# Substitutions in a minibinder against a Mesonia NAD(P)H-dependent oxidoreductase

The starting design was a 79-residue minibinder that sat against an NAD(P)H-dependent oxidoreductase from Mesonia, with its first strand paired to a target strand and its second helix lying along a target helix. None of these binders was made or assayed; structures and binding effects alike were computed.

Target sequence: MRILGISGSTQEEGTNHKLLRAIGIAVENPTTFTIENQINNIPLFSLKRLENPQKQIQQLKENIDQAQLVIICTPEYLHNIPAALKNILEWCTASGEFYQKKVLPITFTPKEPRGEMAMRSFLQSLKALKCNIKTHLNLYHQDVLLNDKSLQLKPETKEMILASIDLYQ

Starting binder sequence: MTIGVDFDLSEEKVDQFRTGLTAAIREELGDGGLIEVVFEADGSTLVIPIRKADDSPAAAEAAQQLARIIKRVAKEVAR

Computed backbone of the complex, before any changes:
């Protein structure tokens, strides 16, 4: 299975990126796991930009199109997903990379209930794109072992993430 | 943590999932009070908030087993 991880965070090497790396370590052969880490460089969607899309946009679309599962880890900004993540979804509306795409949405926030409002809004957008969603996860800092250097999944969190991925096979 | 399960299931299938999950939790996790599981319906999605009683190894093991139970029952109902 080819899995693409996308962090919705605008902070490079932030906690959502660390979570994606930990997920990538947890998935084993023959699964391939790659991380999209350039969403901050994607210009805002506009109809004018569709006429001559930049290389990063074309590469992002190709990476999404080739993935068999897209795992999206995101924080909550203003009861919603971050603008950079929403922008990715808008870029893929007309070209349809998310149509019937298997997507596992994950919120990762400091504590309950932060992330629940973002997940609600995120699911509405993903359903509007006609994504194939089997599960979603609301995760919190207490679900991992997190310090300034690294993130390790607690055993129960790893098991739940792997179980969720398995529901998409 | 919370897991949402949405197989675009009929109301009957959602009831089967909830019933099967409840029975499996009782049988395999028993009476220890090691985790709290609450079922919430949100449209065709069954939302399952999961809270460990503490950070003990026993509570962690119960939560790992719960993840396996959820997967098994979800696959059985999706057939």
């Amino acid at each position: 299975m080819r899995i693409l991880g996308i962090s919705g965070s605008t902070q490079e090497e932030g906690t959502n990126h660390k979570l994606l790396r930990a997920i990538g370590i947890a998935v084993e052969n023959p699964t391939t796991f790659t991380i999209e880490n350039q969403i901050n460089n994607i210009p805002l969607f506009s109809l004018k930009r569709l006429e001559n899309p930049q290389k990063q946009i074309q590469q992002l679309k190709e990476n999404i199109d080739q993935a068999q599962l897209v795992i999206i880890c995101t924080p909550e900004y203003l009861h919603n997903i971050p603008a950079a993540l929403k922008n990715i979804l808008e870029w893929c509306t007309a070209s349809g990379e998310f149509y019937q795409k298997k997507v596992l949405p994950i919120t990762f926030t400091p504590k309950e209930p932060r992330g629940e409002m973002a997940m609600r809004s995120f699911l509405q957008s993903l359903k509007a794109l006609k994504c194939n969603i089997k599960t979603h996860l609301n995760l919190y800092h207490q679900d991992v072992l997190l310090n300034d250097k690294s993130l390790q999944l607690k055993p129960e969190t790893k098991e739940m993430i792997l179980a969720s991925i398995d529901l998409y096979q | 943590m919370t897991i949402g399960v949405d197989f675009d299931l009929s109301e009957e299938k959602v009831d089967q999932f909830r019933t099967g999950l409840t029975a499996a939790i009782r049988e395999e996790l028993g009476d220890g009070g090691l985790i709290e599981v609450v079922f919430e319906a949100d449209g065709s999605t069954l939302v399952i908030p999961i809270r460990k009683a503490d950070d003990s190894p026993a509570a962690a093991e119960a939560a790992q087993q719960l993840a396996r139970i959820i997967k098994r029952v979800a696959k059985e109902v999706a057939r």

In the paired strands, binder Thr2, Gly4 and Asp6 made backbone hydrogen bonds to target Asn138, His136 and Lys134, respectively. Binder Met1, Ile3, Ala67 and Ile70 gathered around target Met160. Salt bridges joined binder Arg51, Lys52, Arg68 and Lys71 to target Glu112, Glu156, Glu159 and Asp166, in that order. Each design below was built on and compared with the template, meaning the best design up to that point.

1. M1A on the binder: predicted binding went down against the starting template. Met1, at the head of the first strand, had rested on target Leu139, Glu156, Thr157 and Met160. Alanine reached only Met160, and binder Ile70 lost its contact with that residue. The short side chain probably left this partly hydrophobic patch underfilled, and the template stayed unchanged.

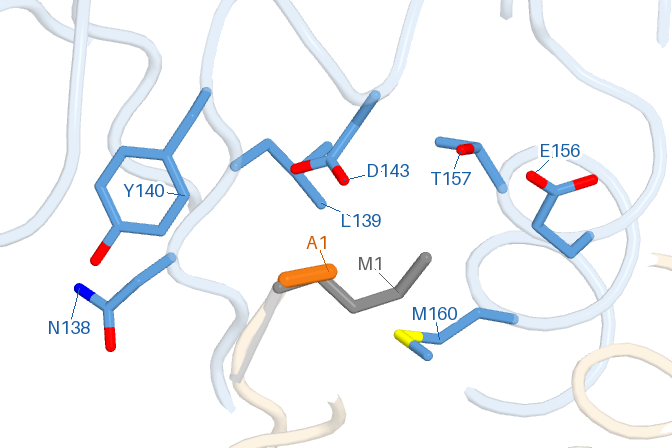
M1A near target Leu139, Glu156, Thr157 and Met160, with the old side chain in gray, the new one in orange and target residues in blue. Throughout, dashed lines are the polar contacts of just the one model drawn; a bond that most other predictions lack is treated as absent in the text.

2. Once the binder acquired R51H, the complex was predicted to be more stable. In the third strand, the salt bridge from Arg51 to target Glu112 gave way to a hydrogen bond from histidine. A shorter, less flexible side chain may have engaged this loop glutamate at a smaller cost in mobility. This design became the template.

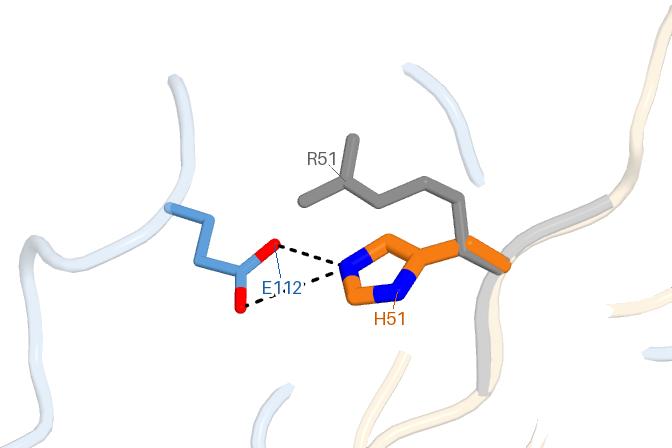
R51H beside target Glu112.

3. Carrying I3M+K52H, the modelled complex appeared far less stable than the template. Methionine at position 3 lay against target Leu137 and Met160, as isoleucine had. In the third strand, His52 still touched target Glu156 but lacked the lysine's salt bridge, and binder Gln64 lost contact with target Glu159. The missing charge pair was a plausible cause, although the two substitutions were not separated. Neither was kept.

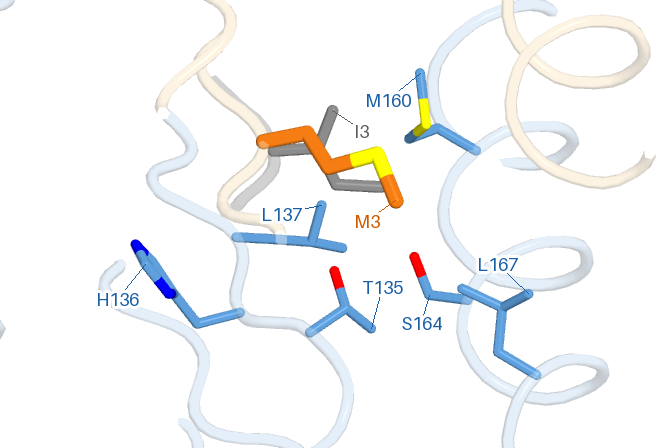
I3M with target Leu137 and Met160 among the surrounding residues.

4. The E27R+A60S design was computed to enhance affinity. Position 27, in the first helix, had no lasting contact with the target as either residue. In the second helix, Ala60 had only grazed target Glu156, whereas the serine hydrogen-bonded to it. That bond may have helped, as may the added positive charge facing an acidic site from a distance. Both substitutions joined R51H in the template.

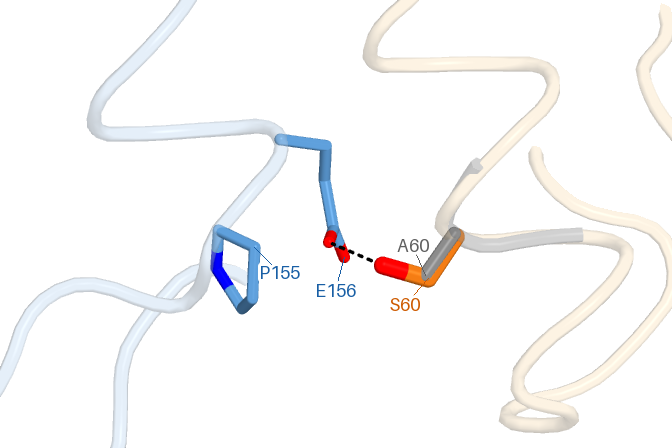
A60S beside target Pro155 and Glu156.

5. R27E+D55E appeared to impair predicted binding. Position 27, restored to glutamate, remained out of contact. At loop position 55, glutamate preserved the aspartate's salt bridge to target Lys154 but brought its negative charge close to target Glu156. Repulsion there, the loss of Arg27, or both could have been responsible. The template kept Arg27 and Asp55.

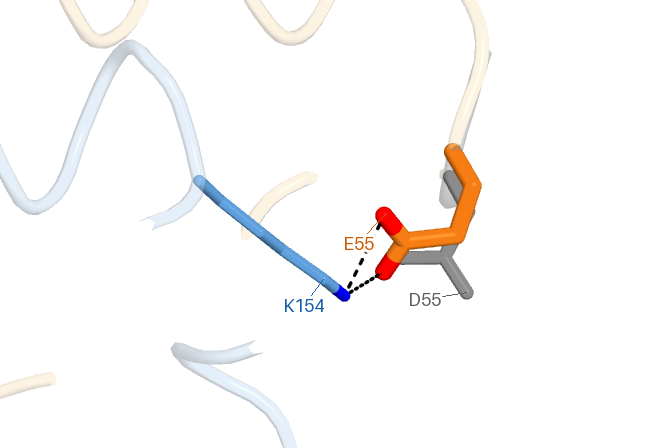
D55E beside target Lys154.

6. Under E61Q, the computed affinity moved downward. Neither glutamate nor glutamine at this second-helix position held a steady contact with the target. Elsewhere, binder Asp6 gained contacts with target Ile133, Thr135 and His136, while binder His51 stopped packing against target Glu112. These shifts did not clearly explain the result, and the substitution was dropped.

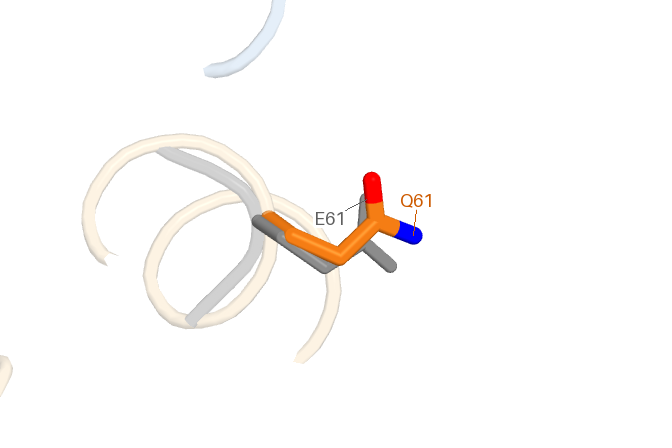
E61Q, with no target residue near enough to be drawn.

7. M1L+S60F on the binder: predicted binding fell sharply against the template. Leu1 retained target Leu139, Thr157 and Met160, let go of Glu156 and added a backbone hydrogen bond to Asp143. Phe60 exchanged the serine's hydrogen bond to target Glu156 for packing against Pro155 and Glu159, and binder His51 parted from target Glu112. The new packing apparently did not replace what was lost, but neither substitution could be blamed alone. Both were discarded.

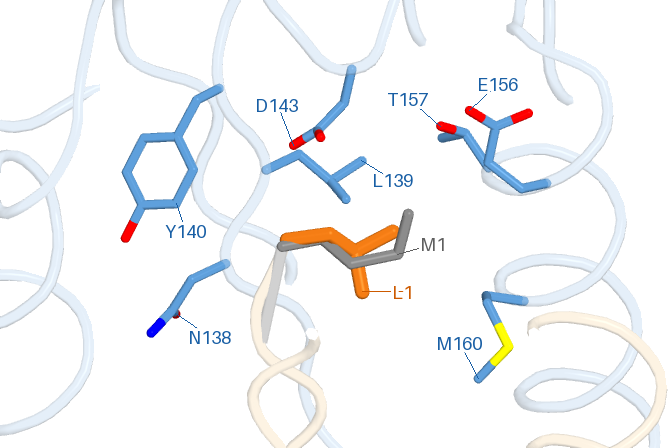
M1L among target Leu139, Asp143, Glu156, Thr157 and Met160.

8. With S60R+I70V in the binder, the complex was expected to be much less stable. Arg60 only brushed target Glu156 despite its complementary charge, so the serine's hydrogen bond went unreplaced. Further along the second helix, Val70, one carbon smaller than isoleucine, no longer reached target Met160. Either loss could have contributed, and the template was retained.

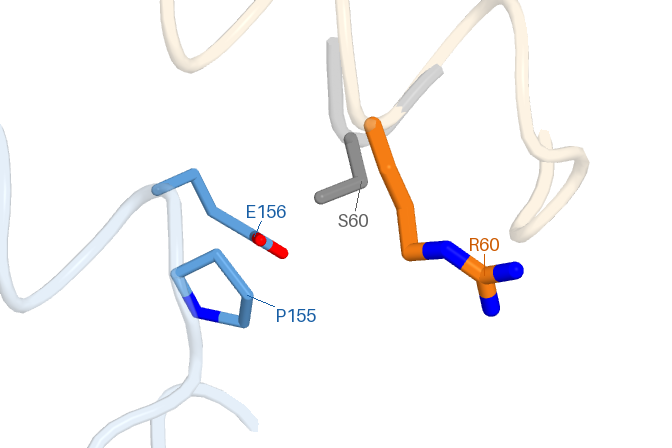
S60R beside target Pro155 and Glu156.

9. Carrying G4H, the complex appeared less stable than the template in the prediction. Histidine preserved the first-strand backbone bond from Gly4 to target His136, packed against that residue, and added hydrogen bonds to it and to target Asn138. The only contact lost was the packing of binder His51 on target Glu112. A side chain here may have carried a cost in strain or desolvation that the contacts did not reveal. Gly4 stayed.

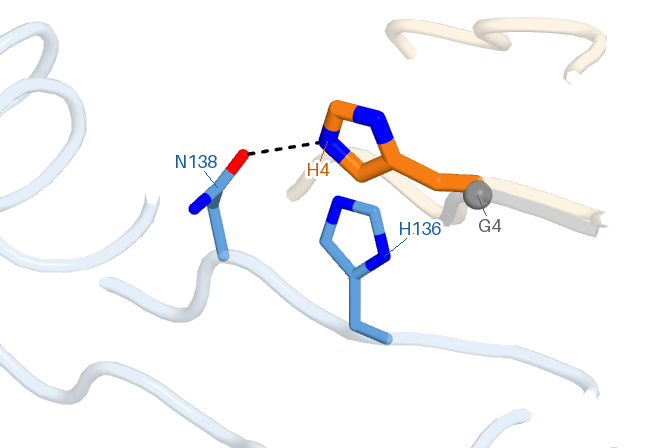
G4H beside target His136 and Asn138.

10. I70M was modelled as an affinity-reducing substitution. Methionine lay against target Met160 just as isoleucine had, so the direct contact offered no explanation, although binder His51 again lost its packing on target Glu112. The stiffer, branched isoleucine may simply have fitted the space better, and it remained in the template.

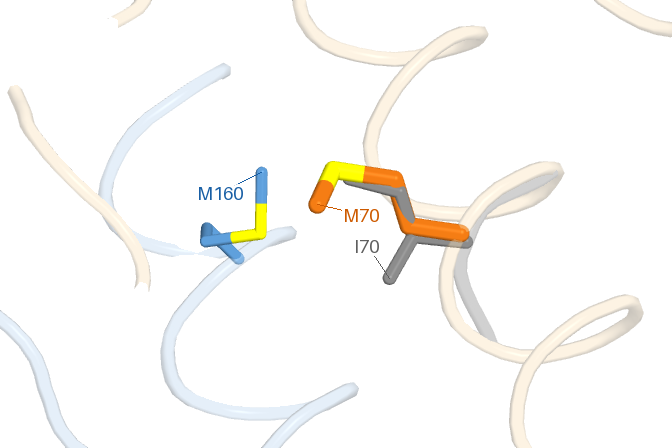
I70M beside target Met160.

11. K52D appeared to impair predicted binding severely. Lys52 had packed against target Glu156 and formed a salt bridge with it, despite lying near the like charge of target Lys154. Aspartate made no steady contact, and binder His51 also lost its hold on target Glu112. Together with design 3, this suggested that a long, positive side chain reaching Glu156 mattered more than relief from Lys154. Lys52 was retained.

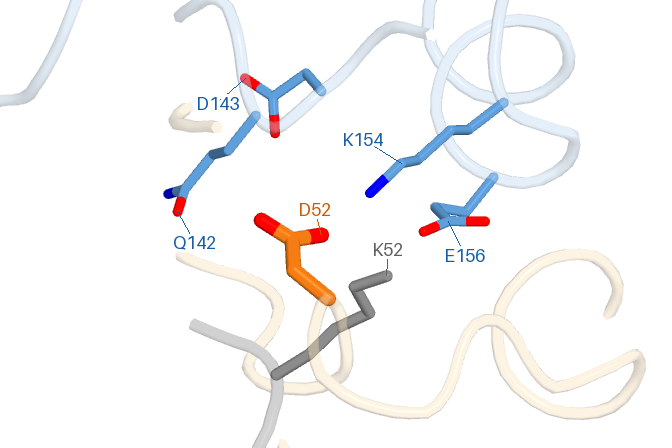
K52D near target Gln142, Asp143, Lys154 and Glu156.

12. Under I3E+Q64T, the modelled affinity moved steeply downward. Glu3 still touched target Leu137 and Met160 and gained a hydrogen bond to Thr135, but it put a charge in a hydrophobic spot, which was probably costly. In the second helix, Gln64 had covered target Pro155, Glu156 and Glu159, whereas threonine reached only Glu159. Binder Ile70 and Ala74 also came away from target Met160 and Leu167, respectively. The share of each substitution was unknown, and neither was carried forward.

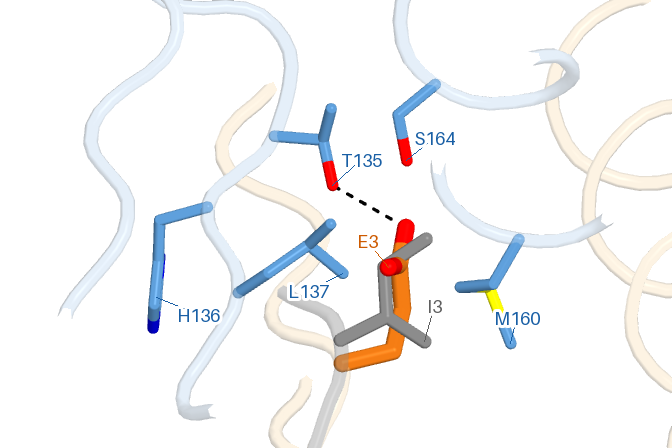
I3E among target Thr135, Leu137 and Met160.

13. D55F on the binder: computed binding was far below that of the template. Phenylalanine traded the loop's salt bridge to target Lys154 for packing against Lys154 and Pro155. The binder shifted on the target, and its His51 lost contact with target Glu112. Nonpolar bulk seemed a poor replacement for the charge pair, and Asp55 stayed.

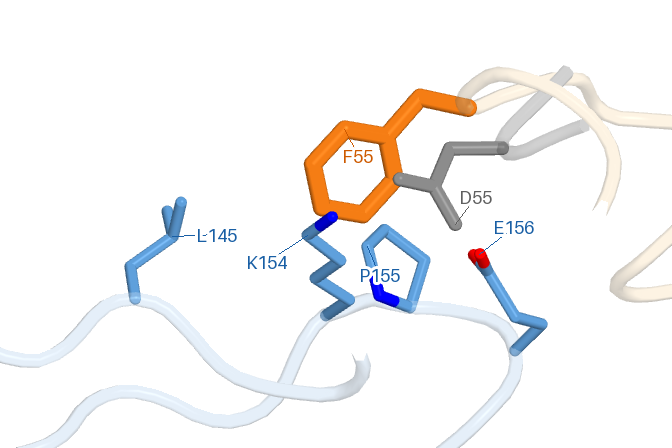
D55F near target Leu145, Lys154, Pro155 and Glu156, with the old binder laid onto the new pose.

14. When the binder acquired T45V, the complex was predicted to be far less stable. Thr45, in the third strand, had made only glancing contact with target His136, and valine, which has a methyl in place of the hydroxyl, made none that lasted. Binder Asp6 rearranged its contacts and His51 lost target Glu112. The slight direct contact did not account for so large a drop. The template was unchanged.

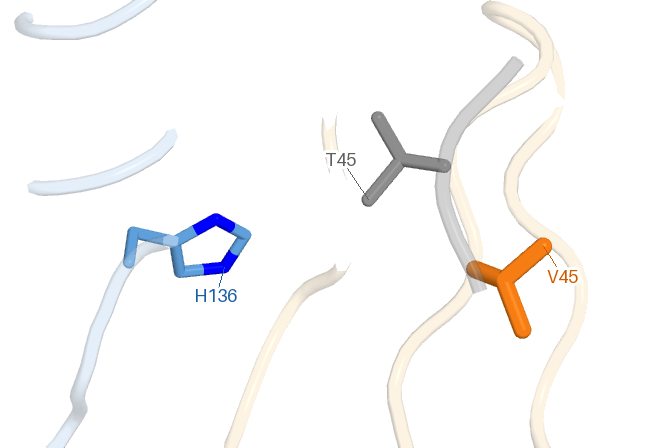
T45V beside target His136.

15. Carrying K75L, the modelled complex appeared about as stable as the template. Late in the second helix, leucine leaned on target Leu167 as lysine had. This contact probably relied on the hydrocarbon part of the side chain, which either residue could supply. With no clear gain, the template kept Lys75.

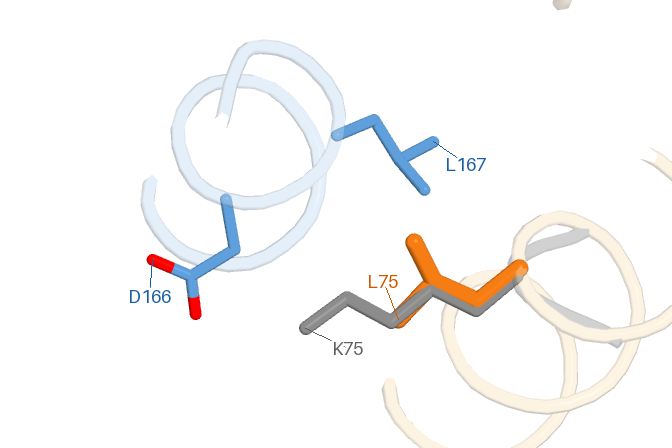
K75L beside target Asp166 and Leu167.

16. The G4L+I50L design was computed to reduce affinity greatly. Leu4 kept the backbone pairing with target His136, packed against it and added a backbone hydrogen bond to target Thr135. Position 50, in the third strand, only skimmed target Met160 before and after. Binder Asp6 and His51 lost their packing on target Lys134 and Glu112, respectively. As in design 9, bulk at position 4 may have been unwelcome, though I50L could also have contributed. Neither was adopted.

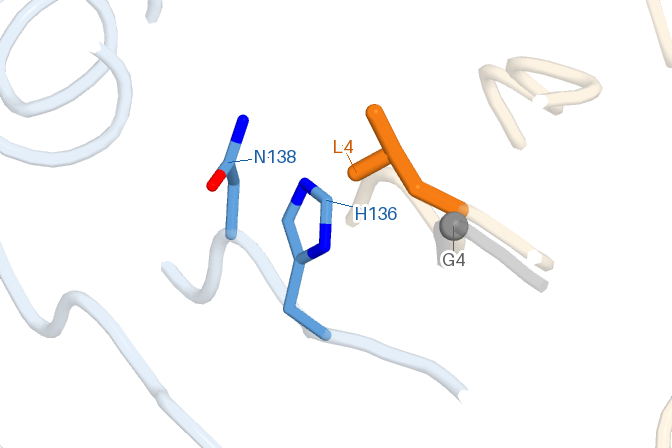
G4L beside target His136 and Asn138.

The best design overall was design 4, which carried E27R+R51H+A60S relative to the start. It was predicted to bind better than the starting design, and its interface was modelled with confidence.

Final binder sequence: MTIGVDFDLSEEKVDQFRTGLTAAIRRELGDGGLIEVVFEADGSTLVIPIHKADDSPAASEAAQQLARIIKRVAKEVAR

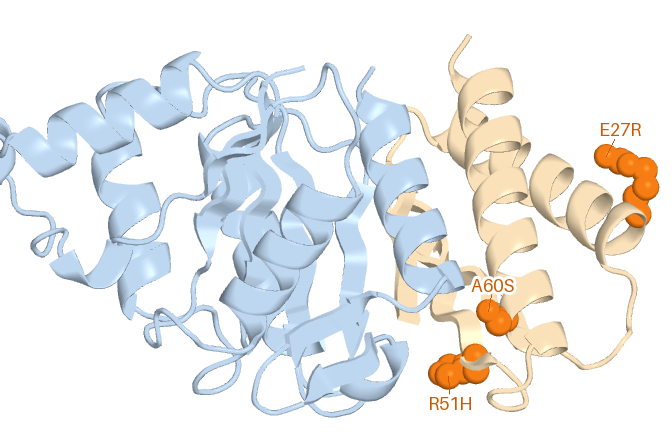
The whole final complex, with the target in pale blue, the binder in pale orange and the side chains that differ from the start as orange spheres.

The predictions favored a binder that paired its backbone with the target strand through positions 2, 4 and 6, and enclosed target Met160 with the hydrophobic side chains of Met1, Ile3, Ala67 and Ile70. Single substitutions supported methionine over alanine at position 1, glycine over histidine at position 4 and isoleucine over methionine at position 70. Along the second helix, the best design also kept Gln64 against the target helix and the salt bridges from Arg68 and Lys71, although those two were never varied. Position 75 accepted lysine or leucine.

Around that center, the predictions favored closely matched polar partners: histidine at binder position 51 for target Glu112, lysine at 52 for Glu156 and aspartate at 55 for Lys154. A small hydrogen-bond donor at position 60 also met target Glu156, though its benefit was never separated from that of Arg27. They disfavored an acid at position 52, an aromatic ring at 55 and, on the weaker evidence of paired substitutions, a charge at 3 or bulk at 60. Binder Thr45 and Glu61 were better kept than swapped for close analogues despite little or no target contact, and added contacts alone were no assurance of better predicted binding.